Student: The target is TsaE, a tRNA threonylcarbamoyladenosine biosynthesis protein from Elusimicrobiota, with this sequence: MAKNKKLNTRVSNIFETSSAEQTRKIGGEFSKLLKKGDIIFLKGDLGSGKTTFTQGVVNAFGNKGFARSSSFMLVCEYSGANAADKLFHLDLYRLSQATVWDIGIEEYIYGDNISIIEWADRLVGVKPNWLVEMEYVGDNNRKITIECVK

The starting design is an 89-residue minibinder: SERERRRKHRVFRLAFAEMVEENGFILDKEDYKREKKRFKKEFERVLSNPKYYRRYLELARNSDSMTSDELVRAIRRALPPLFRRYKLQ

How does it sit on the target?

Tutor: The structures and every gain or loss in binding are computed, with no measurement to confirm them. On the binder's first helix, Arg10, Arg13, Leu14 and Ala17 cover a patch around target Trp101, Asp102 and Glu106. The following loop pairs its backbone with target Gly125 and Lys127. From the second helix, Lys29 and Tyr32 rest against target Tyr110, while Ser68 on the fourth hydrogen-bonds to target Asp102.

Student: Binder Arg10 forms a salt bridge with target Asp102. Does histidine in place of Arg10 damage the interface?

Tutor: Yes, binding likely suffers badly, so the start remains the working design. No reliable pose emerges, but a shorter, mostly neutral histidine is presumably a poor partner for aspartate.

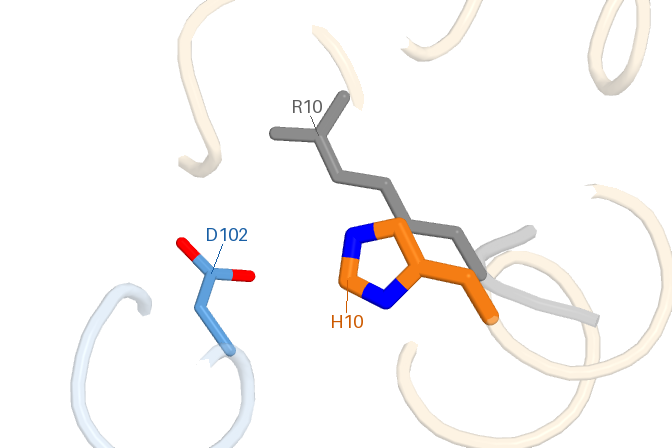
Histidine in place of Arg10 near target Asp102, with the old side chain gray, the new one orange and target residues blue. The close-ups each come from a single predicted structure, whose polar contacts are dashed; only those that persist from model to model count as bonds in the text.

Student: In the binder's loop, Ile26 leans on target Lys127. Would glutamate in its place strengthen the grip?

Tutor: Yes, predicted binding strengthens, and this becomes the working design. Glu26 only grazes target Gly125, Val126 and Lys127, so direct contacts don't explain the gain. A negative charge near the lysine may help.

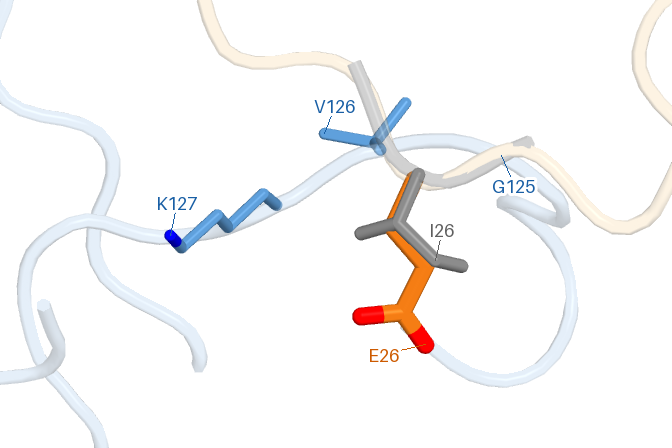
Glutamate in place of Ile26, with target Gly125, Val126 and Lys127.

Student: Binder Lys29 lies against target Tyr110, bonds to the Gly111 backbone and pairs with Asp112. Is alanine in place of Lys29 predicted to be an improvement?

Tutor: No, a large step backward, with no dependable pose. Alanine lacks both the charge for the aspartate and the length to lie along the tyrosine, which probably accounts for it.

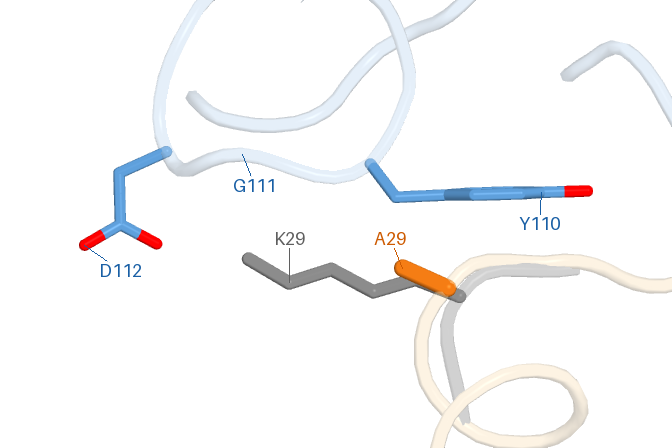
Alanine in place of Lys29, with target Tyr110, Gly111 and Asp112.

Student: Take lysine in place of Arg13, asparagine in place of Asp28 and lysine in place of Arg85. Arg13 bonds to the backbone of target Trp101 and Asp102, salt-bridges Asp102 and touches Glu106. In the binder's loops, Asp28 brushes target Tyr110 and Lys127, while Arg85 makes no lasting contact. Tell me whether this affects binding.

Tutor: It seems to: predicted binding improves, and all three replacements join the working design. Lys13 keeps both backbone bonds and rests on Asp102 without the salt bridge. The other two positions make no new contacts, while binder Lys29 gains a bond to the target Tyr110 backbone. No single replacement can take the credit.

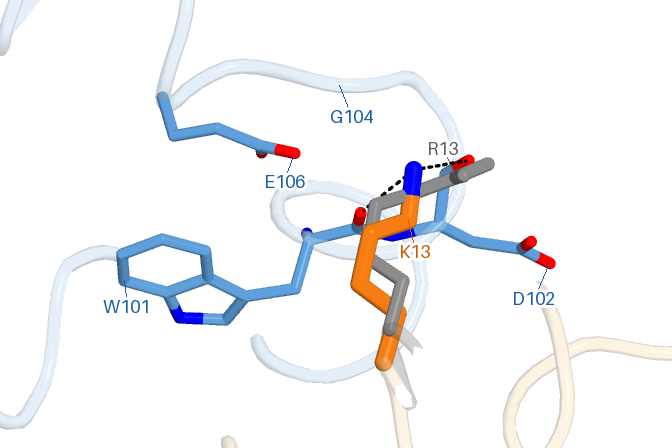
Lysine in place of Arg13, with target Trp101, Asp102 and Glu106.

Student: Phe25, in the binder's loop, just grazes target Gly125. Does tyrosine in its place damage the interface?

Tutor: No, binding likely holds at about the same level, and Phe25 stays. Tyrosine makes the same faint contact, and its hydroxyl apparently finds nothing useful.

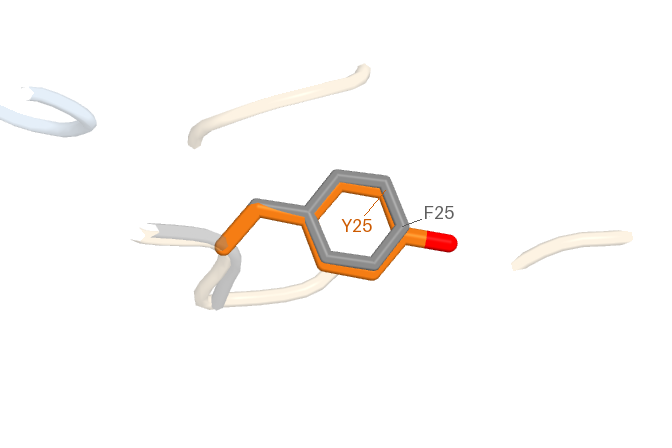
Tyrosine in place of Phe25, with no target residue close enough to draw.

Student: Binder Lys29 now contacts target Tyr110, bonds to its backbone and pairs with Asp112. Would threonine in place of Lys29 strengthen the grip?

Tutor: No, the modelled grip weakens. Threonine still touches Tyr110 and bonds to the target Gly37 backbone, but that probably cannot repay the lost salt bridge. Binder Lys13 also loses packing against target Asp102, as does binder Ser68 against target Thr99.

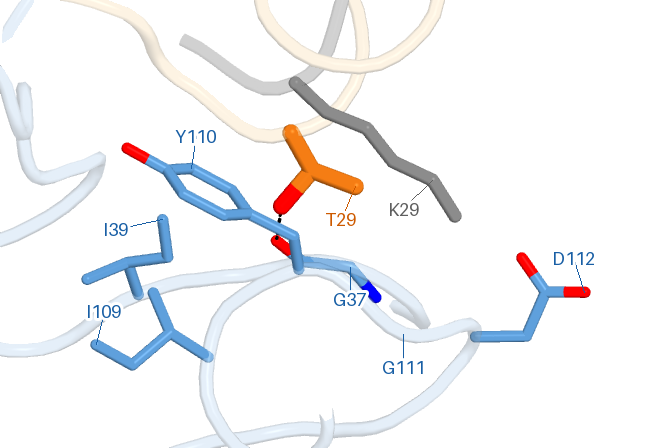
Threonine in place of Lys29, with target Gly37, Tyr110 and Asp112.

Student: Binder Arg10 still pairs with target Asp102. Is lysine in place of Arg10 predicted to improve on the working design?

Tutor: No, it is a big step backward. The salt bridge survives, but binder Ser68 stops packing against target Thr99 and Asp102. Charge alone seems insufficient; arginine's broad, flat tip may hold this patch in a better arrangement.

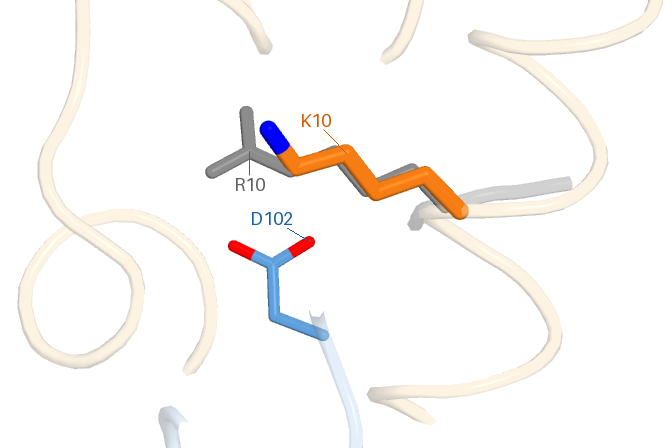
Lysine in place of Arg10, with target Asp102.

Student: Consider leucine in place of Phe25, isoleucine in place of Glu26 and arginine in place of Lys29. Phe25 skims target Gly125, Glu26 now rests on target Lys127, and Lys29 holds target Tyr110 and Asp112. Tell me whether this mutant binds differently.

Tutor: It seems to: predicted binding weakens. Each new residue keeps its predecessor's contacts, so those offer no explanation. Undoing the favorable glutamate at position 26 may contribute, though the three effects can't be separated.

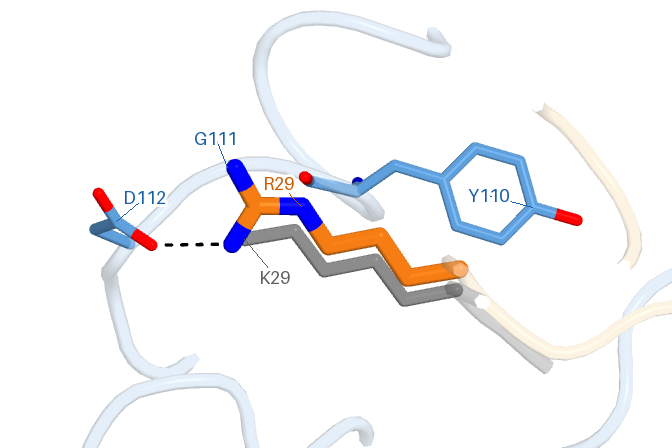
Arginine in place of Lys29, with target Tyr110, Gly111 and Asp112.

Student: Binder Lys13 hydrogen-bonds to the backbone of target Trp101 and Asp102. Does leucine in its place harm the interface?

Tutor: Yes, binding likely suffers severely, and the binder can't be placed with confidence. Leucine's side chain donates no hydrogen bonds, so it would presumably leave those backbone oxygens without a partner.

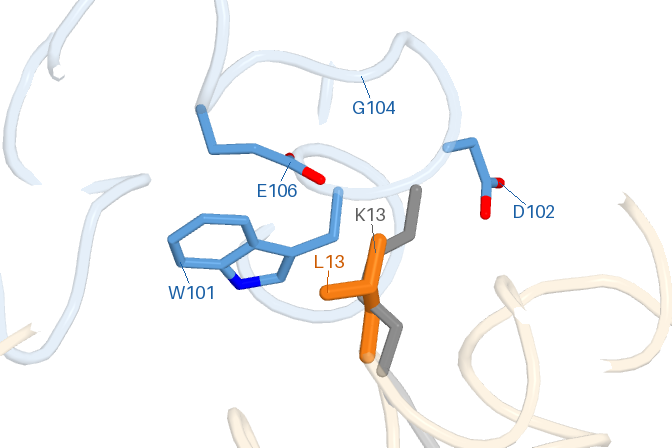
Leucine in place of Lys13, with target Trp101, Asp102 and Glu106.

Student: On the binder's first helix, Glu21 hydrogen-bonds to target Gln97 and sits against Val124. Would alanine in place of Glu21 tighten the grip?

Tutor: Yes, computed binding strengthens, and Ala21 enters the working design. It only brushes those two residues, so added contact isn't the reason. Perhaps it helps to remove a charge beside the nonpolar valine, or alanine steadies the helix.

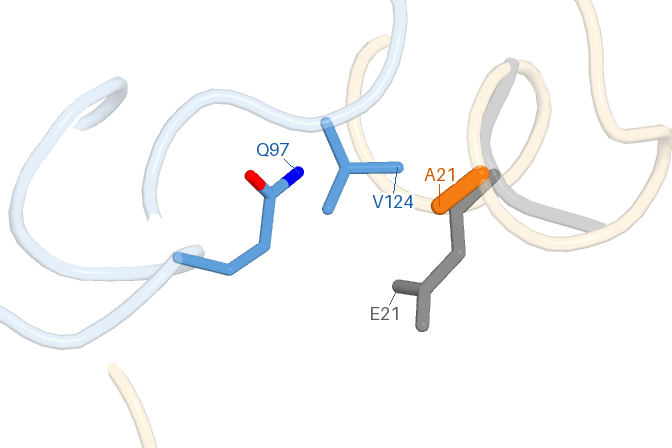
Alanine in place of Glu21, with target Gln97 and Val124.

Student: In the binder's loop, Glu26 touches target Lys127, the Leu27 backbone bonds to target Tyr110, Gly125 and Lys127, and Asn28 makes only glancing contact. Is a mutant with aspartate in place of Glu26, glycine in place of Leu27 and leucine in place of Asn28 predicted to be better?

Tutor: No, far worse, and it has no trustworthy pose. Glycine might loosen a stretch that must hold its shape to pair with the target, but any of the three could contribute.

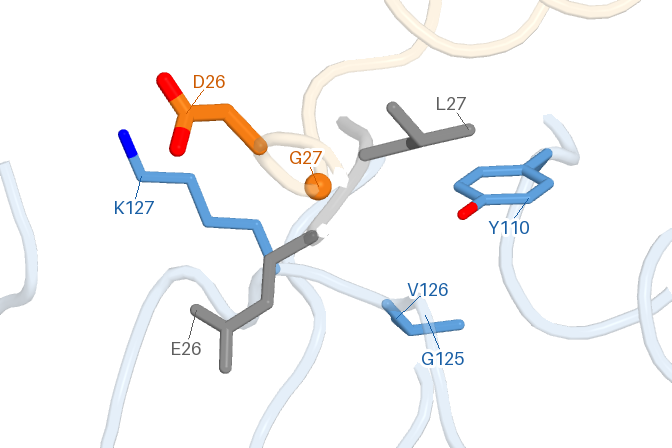
Glycine in place of Leu27 and aspartate in place of Glu26, laid onto the working design's pose, with target Tyr110, Gly125 and Lys127.

Student: With Ala21 present, binder Phe25 still skims target Gly125. Tell me whether tyrosine in place of Phe25 affects binding now.

Tutor: It doesn't appear to in the prediction, so Phe25 is kept. Tyrosine again hardly reaches Gly125, suggesting that this position lies at the interface's edge.

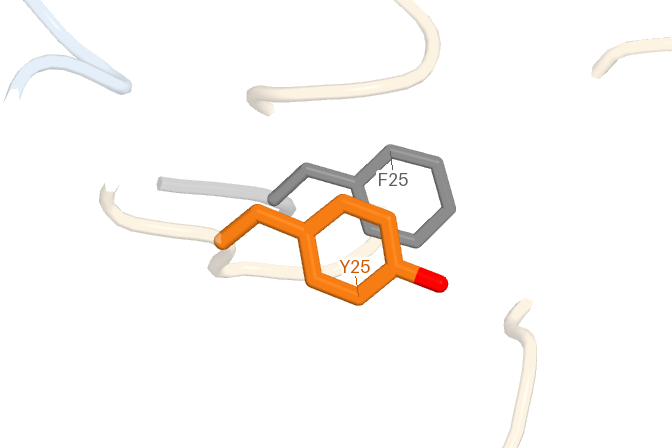
Tyrosine in place of Phe25, with no target residue near enough to show.

Student: Binder Arg10 lies against target Asp102 and salt-bridges it. Does histidine in its place damage the interface of this working design?

Tutor: Yes, binding again likely suffers greatly. Histidine touches Asp102 and hydrogen-bonds to it, but forms no salt bridge, and binder Lys13 loses its hold on that aspartate. The two binder positions may work as a pair.

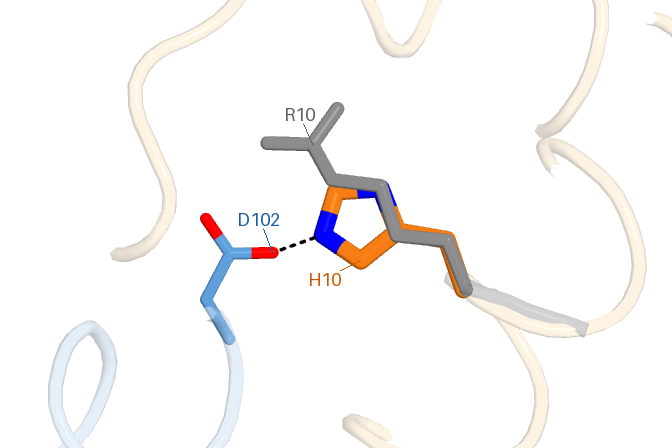
Histidine in place of Arg10, with target Asp102.

Student: Leu14, on the binder's first helix, nestles against target Trp101 and Asp102. Would phenylalanine in its place strengthen the grip?

Tutor: No, the predicted grip is far weaker. The ring touches the same residues, but binder Lys13 loses its contacts with Asp102, and binder Lys29 shifts its backbone partner from target Tyr110 to Gly111. The extra bulk probably nudges the binder out of position.

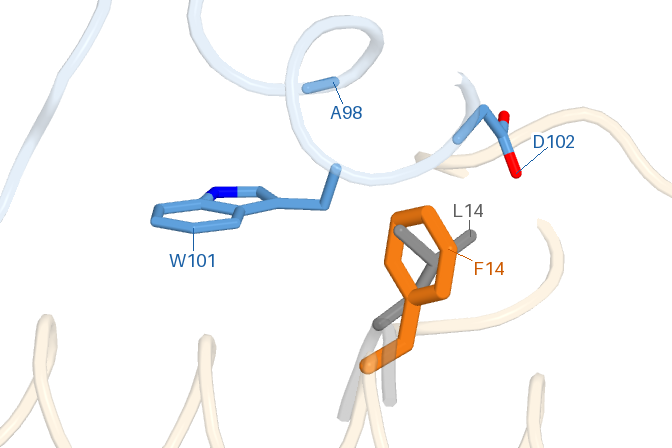
Phenylalanine in place of Leu14, with target Ala98, Trp101 and Asp102.

Student: Binder Glu26 and Leu27 lie along target Lys127, with Leu27 also bonding to Gly125 and Tyr110, while binder Lys29 holds target Tyr110 and Asp112. Are threonine in place of Glu26, glutamine in place of Leu27 and phenylalanine in place of Lys29 together predicted to be an improvement?

Tutor: No, a large setback. Thr26 only grazes the target. Gln27 touches Lys127 and bonds to the target Pro128 backbone, but the original backbone bonds vanish. Phe29 rests on target Tyr110 and Gly111 with no salt bridge, and binder Lys13 loses one it has by now formed with target Glu106. These polar losses plausibly add up, with no one replacement clearly to blame.

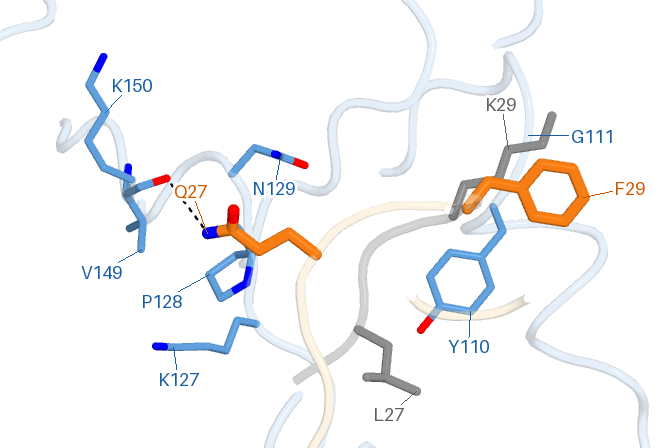
Glutamine in place of Leu27 and phenylalanine in place of Lys29, with the old binder laid onto the new pose near target Tyr110, Gly111, Lys127 and Pro128.

Student: Binder Leu27 bonds to target Tyr110, Gly125 and Lys127 through its backbone. Tell me whether serine in place of Leu27, alone, affects binding.

Tutor: It seems to: modelled binding weakens sharply. Those bonds all persist, so local contacts don't explain it, although binder Lys13 again loses its bridge to target Glu106. Leucine's nonpolar bulk may brace the loop.

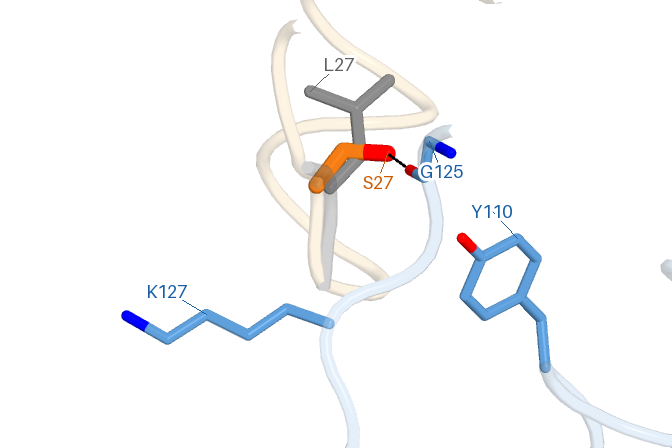
Serine in place of Leu27, with target Tyr110, Gly125 and Lys127.

Student: Binder Lys13 bonds to the backbone of target Trp101 and Asp102 and pairs with Glu106. Does histidine in its place damage the interface?

Tutor: Yes, binding likely suffers. Histidine keeps the Trp101 bond but loses Asp102, and a hydrogen bond to Glu106 replaces the salt bridge. It seems to do part of lysine's job, which would fit a milder loss than with leucine.

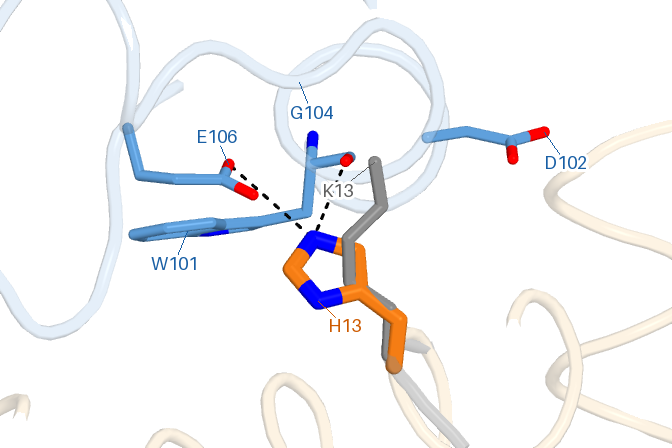
Histidine in place of Lys13, with target Trp101, Asp102 and Glu106.

Student: Which design comes out best overall?

Tutor: The one carrying Lys13, Ala21, Glu26, Asn28 and Lys85. It has a confidently modelled interface and is predicted to bind far better than the start: SERERRRKHRVFKLAFAEMVAENGFELNKEDYKREKKRFKKEFERVLSNPKYYRRYLELARNSDSMTSDELVRAIRRALPPLFRKYKLQ

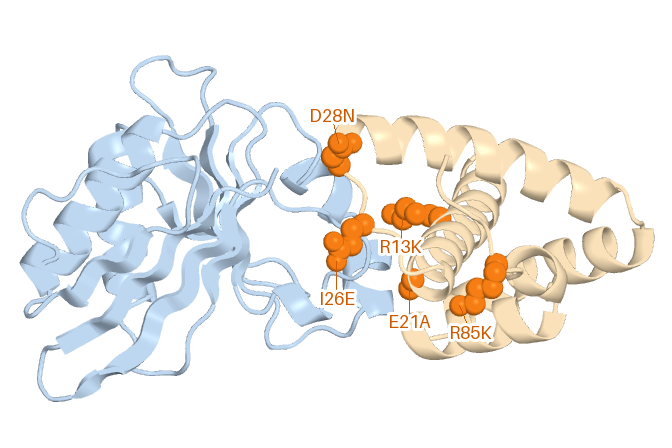
The final complex, with the target pale blue, the binder pale orange and side chains that differ from the start as orange spheres.

Student: What does this target want from a binder?

Tutor: The predictions favor long, positive side chains facing its acidic residues: binder Arg10 at target Asp102, binder Lys13 at target Glu106 and the nearby backbone, and binder Lys29 at target Asp112. Binder Leu14, Ala17 and Tyr32 cover target Trp101, and binder Leu27 pairs its backbone with target Gly125 and Lys127. At the binder's edges, the predictions prefer a small alanine at 21 and an acidic glutamate at 26, while 25 accepts phenylalanine or tyrosine.

They argue against histidine or even lysine at 10, shorter, uncharged residues at 13 or 29, phenylalanine at 14 and serine at 27, where the side chain appears to matter even though the backbone makes the bonds.